# A minibinder against a MaoC family dehydratase

A tyrosine sits in a loop at this site on a MaoC family dehydratase, flanked by helices rich in acidic residues. Facing it is a helical minibinder of 94 residues.

Target: MNLKVGDTFSKSREVTDELVEKFAEVSGDYNPIHLDDEFAKNTRFGKRIAHGMLGGAFISAVLGYELSVRKIVYLSQTMKFVAPVFIGDTVTAKATVANIREDKPIVTVETVCENQNGEMLIKGEAVLMMLE

Starting binder: SEEELMRRARKAFVRLMTLAAGKVGDNKKVKAFLNDKDAVDLIILYVERASPSKQQILFQHMTDGIANAEREGLDPKLIALMKKIREEMRRIMQ

Modelled complex:
């Protein structure tokens, strides 16, 4: 087991128009608030926002690819969407190991997304099972 | 370029799907789509160039879009056009 409490993993990704279109295609979520400039202009956000779950997918990528352990499975994931993600933002997903149980291969991970200005976008927690 | 053409093709498909996800009352965008002769050709191109597995995904999205458009009572001309496109997609996938 290669994880320690306090270990931190992260990855940054620019949220492009193309990425949002591809996420709509993968998820089937074609809500015009993500894809239609004129529709989004008439919302409180004033412009298009990315799918909140795209940020969730970035968290998943950090846990599944950037973590030092590959044989893992999600048991749970909580997410609070604190601020919108705009097209053109750079989102950094960060995972910090908060707890490792001694009696079971269960790891608790603090998961957040921040934009290029350090503003919190998503705050949450993942519980993972290590498969060995 | 081929890359730019395929980007435009994807955007045409997305455009139709976002119209189908809409509500009654957005007639201006629907009319613009119905008058855009190139949009349908681009959608068909996007489907033709997709892998068989992606074609199945796109077909399902078109089917879901039609169902929503009918449920929400969107413009009958849009619904009819979507059904014609889906029929061509079915032909491509055979």
């Amino acid at each position: 087991m290669n994880l320690k409490v306090g270990d931190t993993f992260s990855k940054s990704r620019e949220v492009t128009d193309e990425l949002v279109e591809k996420f709509a295609e993968v998820s089937g979520d074609y809500n015009p608030i993500h894809l239609d400039d004129e529709f989004a202009k008439n919302t409180r956000f004033g412009k298009r926002i990315a799918h909140g779950m795209l940020g969730g997918a970035f968290i998943s990528a950090v846990l599944g690819y950037e973590l030092s352990v590959r044989k893992i499975v999600y048991l749970s994931q909580t997410m609070k969407f604190v601020a919108p993600v705009f097209i053109g933002d750079t989102v950094t997903a960060k995972a910090t190991v908060a707890n490792i149980r001694e009696d079971k291969p269960i790891v608790t991970v603090e998961t957040v997304c921040e934009n290029q200005n350090g503003e919190m976008l998503i705050k949450g927690e993942a519980v993972l099972m290590m498969l060995e | 370029s081929e890359e730019e053409l395929m980007r435009r093709a994807r955007k045409a498909f997305v455009r139709l799907m976002t119209l189908a996800a809409g509500k009654v009352g957005d007639n201006k965008k629907v009319k613009a789509f119905l008058n855009d002769k190139d949009a349908v050709d681009l959608i068909i191109l996007y489907v033709e160039r997709a892998s068989p597995s992606k074609q199945q995904i796109l077909f399902q999205h078109m089917t879901d879009g039609i169902a929503n458009a009918e449920r929400e009572g969107l413009d009958p001309k849009l619904i009819a056009l979507m059904k014609k496109i889906r029929e061509e997609m079915r032909r491509i996938m055979q």

All structures here are computed models, and all outcomes are predictions drawn from them, not measurements.

That tyrosine, the target's Tyr30, meets Met17 and Ala21 of binder helix 1 and His61 of helix 4. The binder's Arg10 and Lys11 pair with the target's Asp17, Glu18 and Glu21, while its Tyr46 and Lys54 engage target Glu25. Each round mutates the best design so far and is judged against it.

## Round 1: Val14Ile/Ala21Thr

Predicted binding after Val14Ile/Ala21Thr improves. On helix 1, Ile14 keeps valine's packing against the target's Glu21 and Leu35 and also reaches Tyr30, which Thr21 touches as alanine did. The binder's loop residues Lys23 and Val24 now meet target Pro32. Fuller nonpolar packing may explain the gain, though neither mutation is tested alone. Both carry forward.

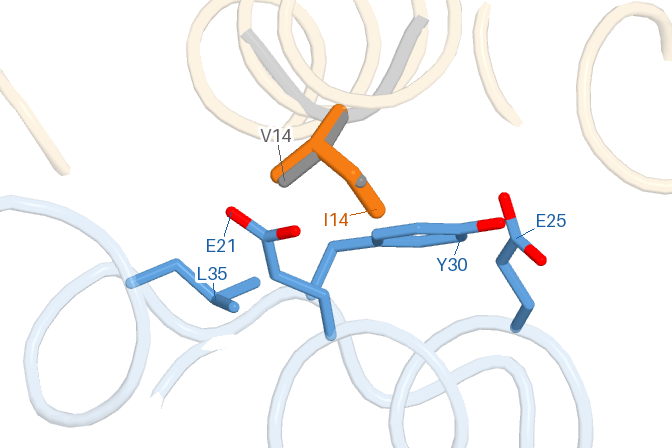
Val14Ile beside target Glu21, Tyr30 and Leu35, with the old side chain gray, the new one orange and target residues blue. Each close-up shows one of several predicted models, with close polar atoms joined by dashes; some don't hold up in repeat predictions, and the text doesn't count them.

## Round 2: Phe13Lys/Met17Pro/His61Phe

Phe13Lys/Met17Pro/His61Phe likely makes a far looser binder, with no reliable placement on the target. Phe13 only grazes the site, but Met17 packs on target Tyr30, and His61 hydrogen-bonds to Tyr30 and the Glu25 backbone. Proline probably distorts helix 1, and phenylalanine cannot make histidine's side-chain hydrogen bonds. The set is dropped.

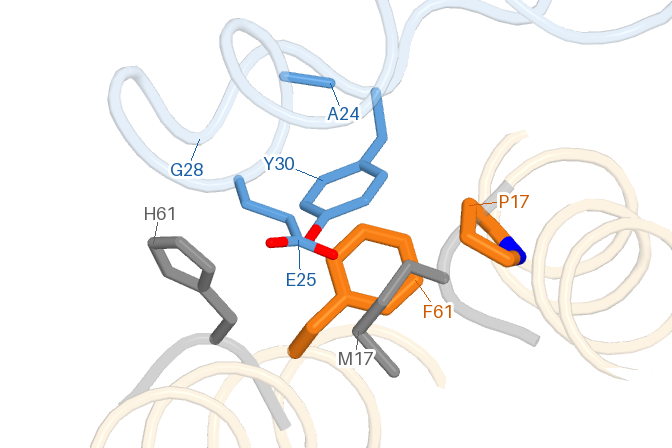
His61Phe and Met17Pro near target Glu25, Gly28 and Tyr30.

## Round 3: Lys23Phe/Lys54Ser

What Lys23Phe/Lys54Ser does is leave predicted binding about where it was. Phe23 adds the target's Asn31 to the loop's contact with Pro32, while Ser54 gives up helix 4's salt bridge to target Glu25. The effects may cancel, or both may be small. Neither mutation is kept.

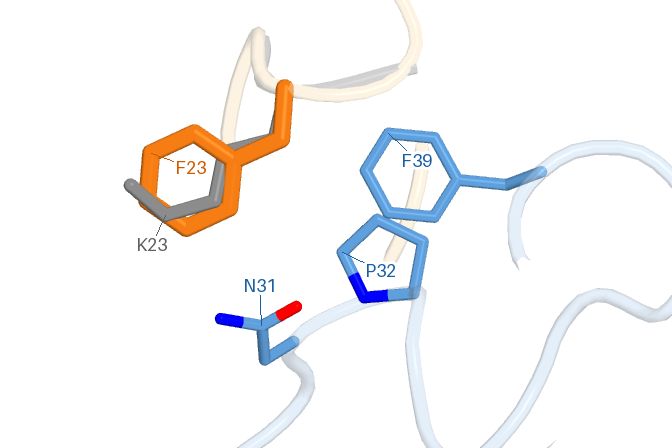
Lys23Phe beside target Asn31, Pro32 and Phe39.

## Round 4: Ile14Leu/Lys29Asp/His61Gln

Ile14Leu/Lys29Asp/His61Gln weakens the modelled association. Leu14 loses target Leu35, and on helix 2 Asp29 replaces a salt bridge to target Asp36 with a like charge, plausibly repelling it. Gln61 preserves histidine's hydrogen bonds but packs less widely. The blame cannot be divided, and all are discarded.

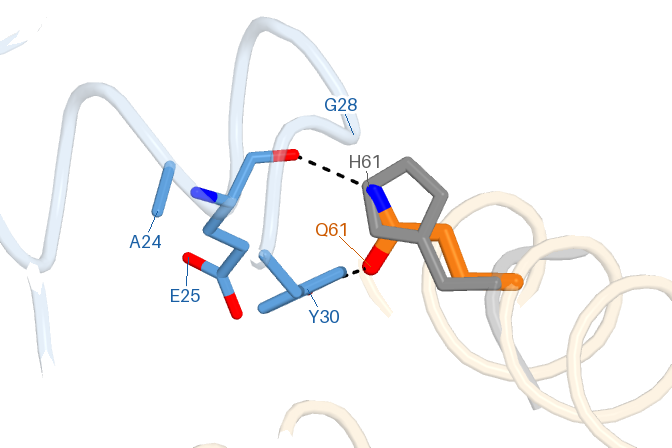
His61Gln near target Glu25, Gly28 and Tyr30.

## Round 5: Arg10Pro/Met17Ala/Tyr46Asn

With Arg10Pro/Met17Ala/Tyr46Asn, the predicted hold becomes far looser, and no dependable complex emerges. The mutations remove Arg10's salt bridges to target Glu18 and Glu21, the methionine covering Tyr30, and the helix 3 tyrosine that hydrogen-bonds to Glu25. Proline may also disrupt helix 1. None is retained.

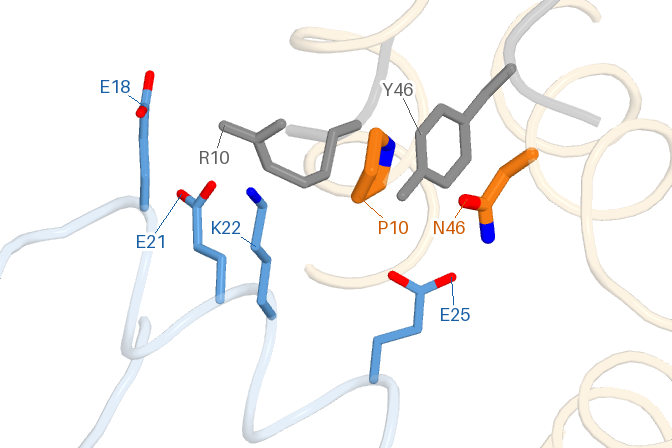
Arg10Pro and Tyr46Asn near target Glu18, Glu21 and Glu25.

## Round 6: Thr21Ile/Lys23Thr

Predicted binding after Thr21Ile/Lys23Thr deteriorates. Ile21 trades the target's Tyr30 for Pro32, and Thr23 adds Phe39, but the binder's Val24 leaves Pro32. The rearranged packing apparently fits less well, so the round 1 design stands.

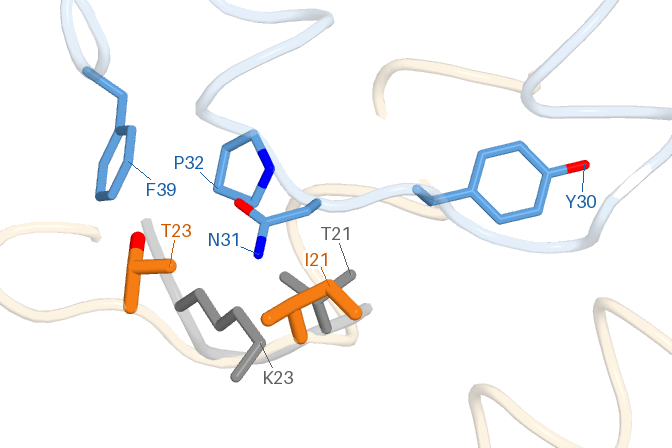
Lys23Thr and Thr21Ile beside target Tyr30, Pro32 and Phe39.

## Round 7: Ile14Trp/Tyr46Ala

Ile14Trp/Tyr46Ala likely gives a much looser binder, one that cannot be positioned with confidence. Tryptophan may be too bulky for isoleucine's place among the target's Glu21, Tyr30 and Leu35, and alanine cannot supply Tyr46's hydrogen bond to Glu25. Both are dropped.

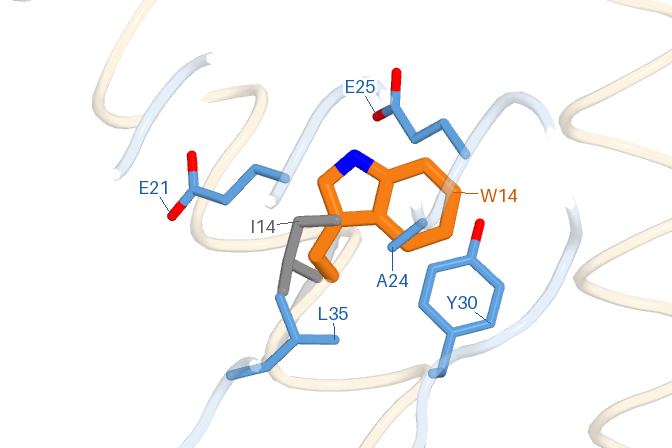
Ile14Trp, laid onto the earlier design's pose, among target Glu21, Tyr30 and Leu35.

## Round 8: Phe13Val/Lys23Thr/His61Lys

Phe13Val/Lys23Thr/His61Lys sharply reduces predicted binding and leaves the binding mode unresolved. Flexible lysine may be a poor substitute for His61 against target Glu25 and Tyr30, while shrinking Phe13 could disturb the binder's own packing. Lys23Thr also alters the contact with target Pro32. Nothing carries forward.

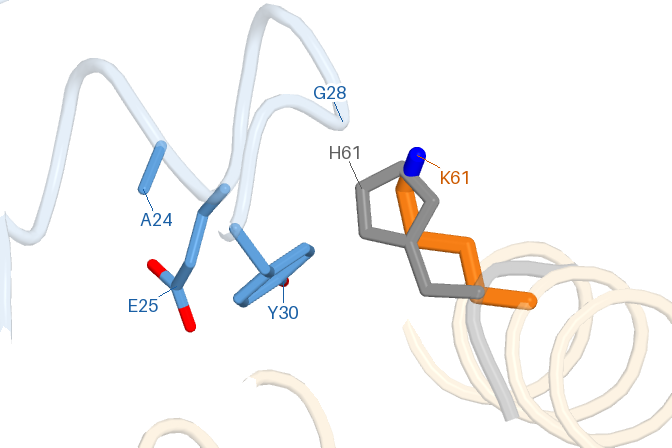
His61Lys near target Glu25, Gly28 and Tyr30.

## Round 9: His61Asn

His61Asn strengthens the modelled association. Asparagine keeps the hydrogen bonds to the target's Glu25 backbone and Tyr30, and still packs on Tyr30, though no longer on Glu25 or Gly28. The binder's Leu58 now rests against Glu25. A compact amide may let helix 4 seat more comfortably while satisfying the same polar partners. Asn61 is kept.

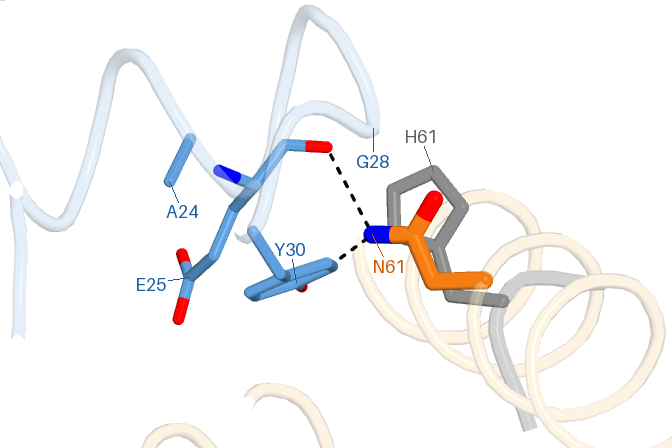
His61Asn beside target Glu25, Gly28 and Tyr30.

## Round 10: Thr18Trp/Lys23Asp/Val24Glu

With Thr18Trp/Lys23Asp/Val24Glu, the expected hold is far looser. Trp18 spreads from target Leu35 onto Tyr30, Pro32 and Asp36, but Asp23 and Glu24 both leave Pro32, with Asp23 touching Phe39 instead. Carboxylates probably suit this nonpolar patch and its acidic surroundings poorly, and tryptophan may crowd it. The set is discarded.

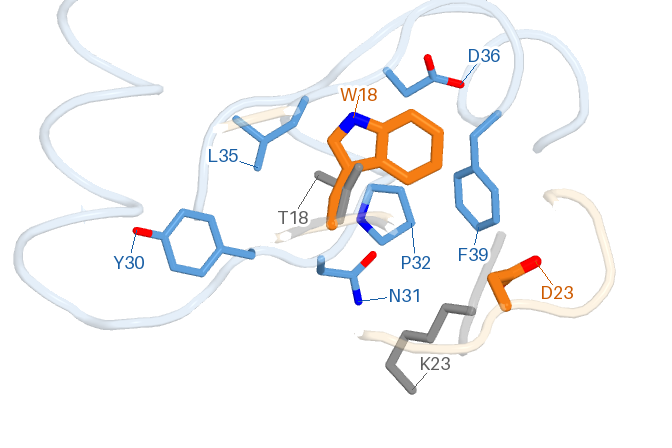
Thr18Trp and Lys23Asp near target Tyr30, Pro32, Leu35 and Phe39.

## Round 11: Thr18Ser/Lys23Arg/Val47Phe

Predicted binding after Thr18Ser/Lys23Arg/Val47Phe declines. Ser18 exchanges packing on target Leu35 for a hydrogen bond to the Tyr30 backbone. Arg23 meets Pro32 as lysine did, and position 47 on helix 3 has no persistent target contact either way. The lost packing is a plausible cause. None is kept.

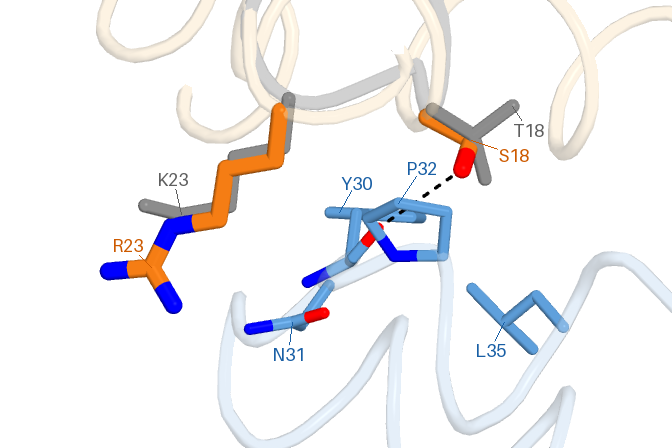
Lys23Arg and Thr18Ser near target Tyr30, Pro32 and Leu35.

## Round 12: Phe13Ala/Ile14Pro/Leu58Met

Phe13Ala/Ile14Pro/Leu58Met likely loosens binding greatly, leaving no trustworthy pose. Proline replaces the isoleucine lying on target Tyr30 and Leu35 and probably bends helix 1. Losing the neighbouring phenylalanine, or changing Leu58 against target Glu25, may contribute. The round 9 design stays.

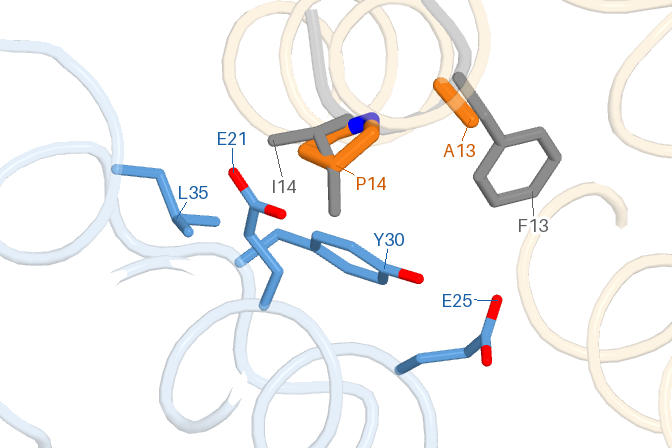
Ile14Pro and Phe13Ala near target Glu21, Tyr30 and Leu35.

## Round 13: Met17Leu/Lys29His/Asn61His

Met17Leu/Lys29His/Asn61His reduces predicted binding. Leu17 still touches target Tyr30, while His29 swaps salt bridges to Asp36 and Glu38 for a hydrogen bond to Glu38. His61 recovers its former contacts, and the binder's Leu58 leaves Glu25. Reversing round 9 probably costs something, despite new salt bridges from the binder's Arg15 and Lys28. All are dropped.

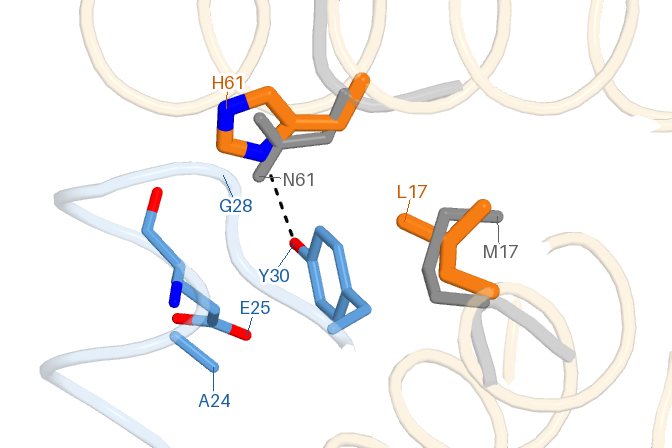
Asn61His and Met17Leu beside target Glu25, Gly28 and Tyr30.

## Round 14: Lys29His

Lys29His alone leaves the modelled association essentially unchanged. Histidine only brushes target Glu38, so lysine's salt bridges to Asp36 and Glu38 seem dispensable, perhaps because water competes for those charges. This points toward the other mutations as the cause of round 13's decline. Lys29 stays.

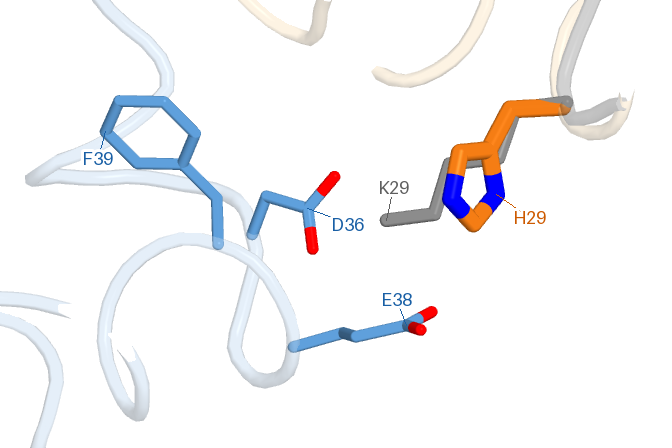
Lys29His near target Asp36, Glu38 and Phe39.

## Round 15: Ile14Lys/Thr21Ile

With Ile14Lys/Thr21Ile, the predicted hold is much looser. Lys14 gains a salt bridge to target Glu21 and a hydrogen bond to the Leu35 backbone, but loses Tyr30. Ile21 stays on Tyr30, and the binder's Thr18 shifts from Leu35 to Pro32. Polar gains apparently fail to replace isoleucine's packing, although Ile21 may share the blame. Both are discarded.

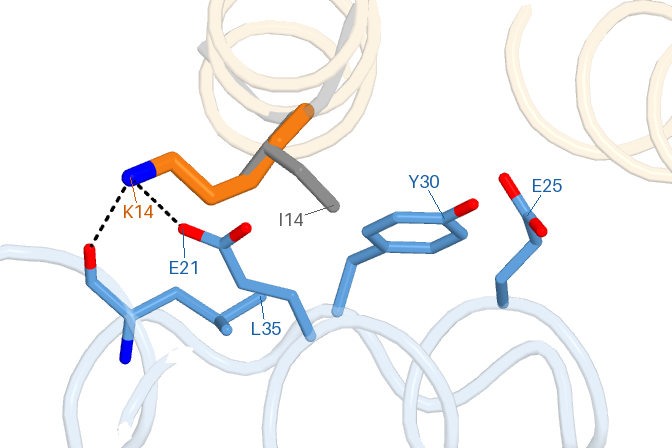
Ile14Lys among target Glu21, Tyr30 and Leu35.

## Round 16: Arg10Tyr

Predicted binding after Arg10Tyr deteriorates sharply. Tyrosine hydrogen-bonds to target Glu21 and packs against it, but loses arginine's salt bridge there and its contact with Glu18. The binder's Ile14 also slips off Tyr30. This single mutation suggests that a long, positive side chain anchors helix 1 among the glutamates. Arg10 stays.

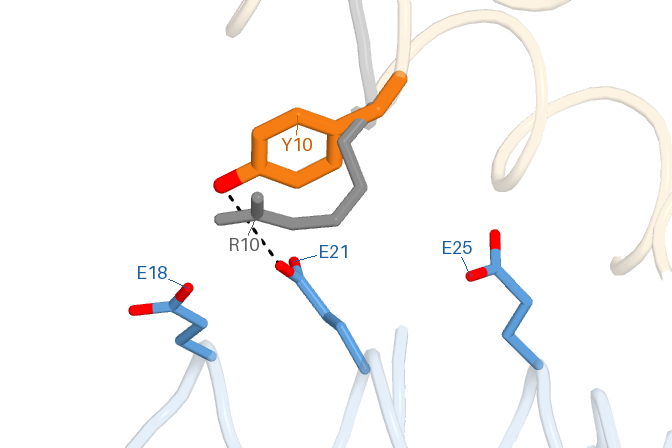
Arg10Tyr beside target Glu18, Glu21 and Glu25.

## Round 17: Thr18Val/Val24Ile/Asn27Ser

Thr18Val/Val24Ile/Asn27Ser likely makes a tighter binder. Val18 replaces a hydroxyl with a methyl and touches target Pro32 as well as Leu35. Ile24 extends from Pro32 to Asp36 and Phe39, while position 27 on helix 2 still makes no lasting target contact. Broader nonpolar coverage is the probable reason, though the contributions are not separated. All three carry forward.

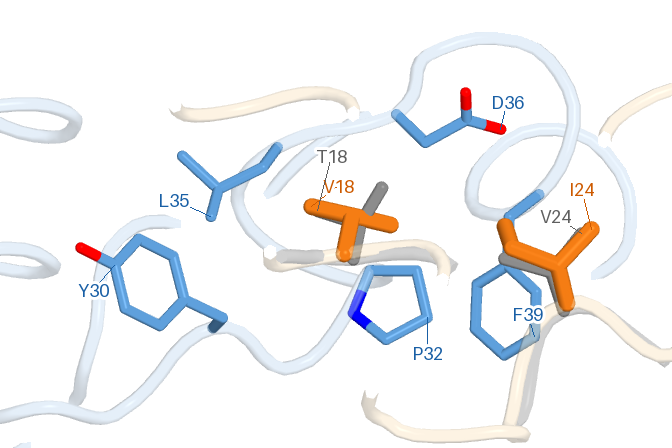
Val24Ile and Thr18Val against target Pro32, Leu35, Asp36 and Phe39.

## Round 18: Ile14Asn/Lys23Arg/Ala39Val

What Ile14Asn/Lys23Arg/Ala39Val does is lower predicted binding. Polar Asn14 keeps target Tyr30 but loses Glu21 and Leu35, and Arg23 keeps Pro32 but loses Asn31. The binder's position 39, on helix 3, remains outside the interface. Thinner packing may account for the decline, and none is retained.

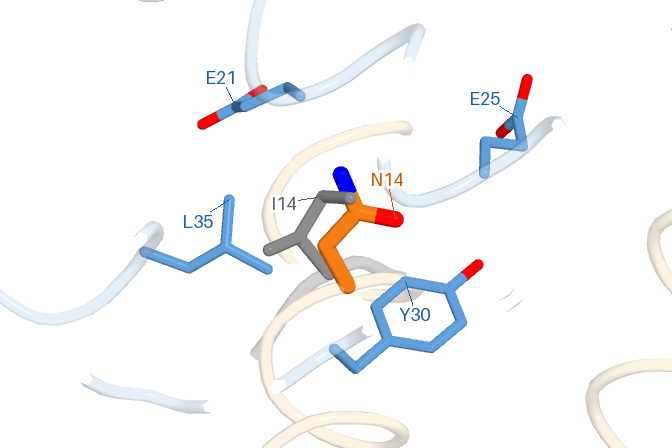
Ile14Asn near target Glu21, Tyr30 and Leu35.

## Round 19: Val18Ser

Val18Ser weakens the modelled association. As in round 11, serine hydrogen-bonds to the target's Tyr30 backbone, here giving up packing on Pro32 and Leu35. The binder's Ile24 also loses target Phe39. Nonpolar contact appears to be worth more at this position than that hydrogen bond, so Val18 stays.

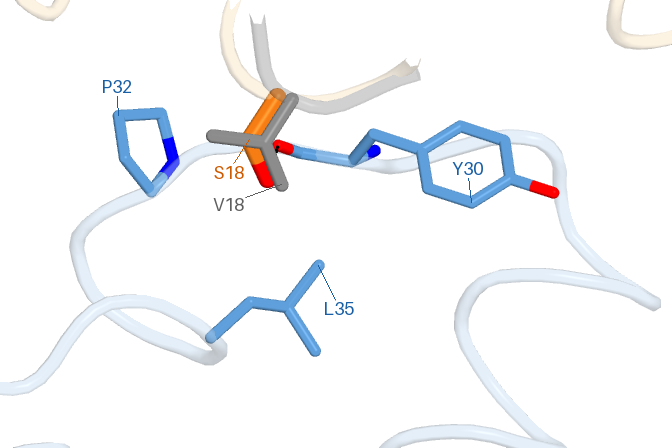
Val18Ser near target Tyr30, Pro32 and Leu35.

## The resulting design

The best design overall comes from round 17 and carries Val14Ile/Thr18Val/Ala21Thr/Val24Ile/Asn27Ser/His61Asn. Its interface is modelled with confidence, and it is predicted to bind far better than the starting binder.

Final binder: SEEELMRRARKAFIRLMVLATGKIGDSKKVKAFLNDKDAVDLIILYVERASPSKQQILFQNMTDGIANAEREGLDPKLIALMKKIREEMRRIMQ

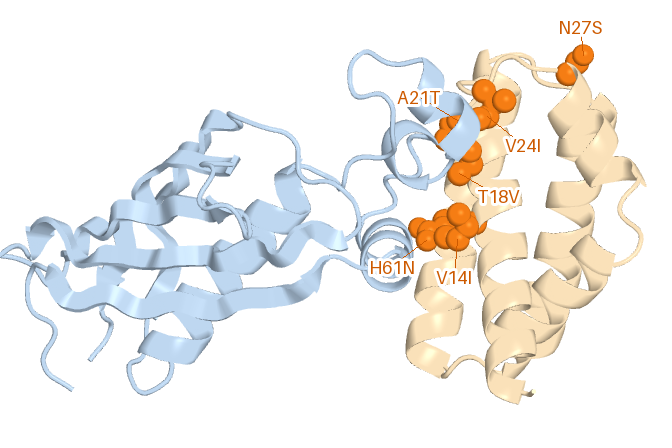
The whole final complex, with the target pale blue, the binder pale orange and side chains that differ from the start as orange spheres.

## What this target wants

The predictions favor medium-sized nonpolar side chains across the target's Tyr30, Pro32, Leu35 and Phe39, supplied here by the binder's Ile14, Met17, Val18 and Ile24, with Thr21 beside Tyr30. They also favor arginine at binder position 10, facing target Glu18 and Glu21, and a compact amide at 61, hydrogen-bonding to Tyr30 and the Glu25 backbone. These two positions and position 18 have the clearest support, since each was mutated alone.

The binder's Lys11, Tyr46 and Leu58 complete the contact with the acidic helix, though their individual worth is untested. The salt bridges from Lys29, and possibly Lys54, seem less important.

The predictions disfavor serine at binder position 18 and tyrosine at 10. On the less certain evidence of combined mutations, they also argue against proline in helix 1, bulky or polar residues at 14, isoleucine at 21, replacing Phe13, and acidic residues at 23, 24 or 29.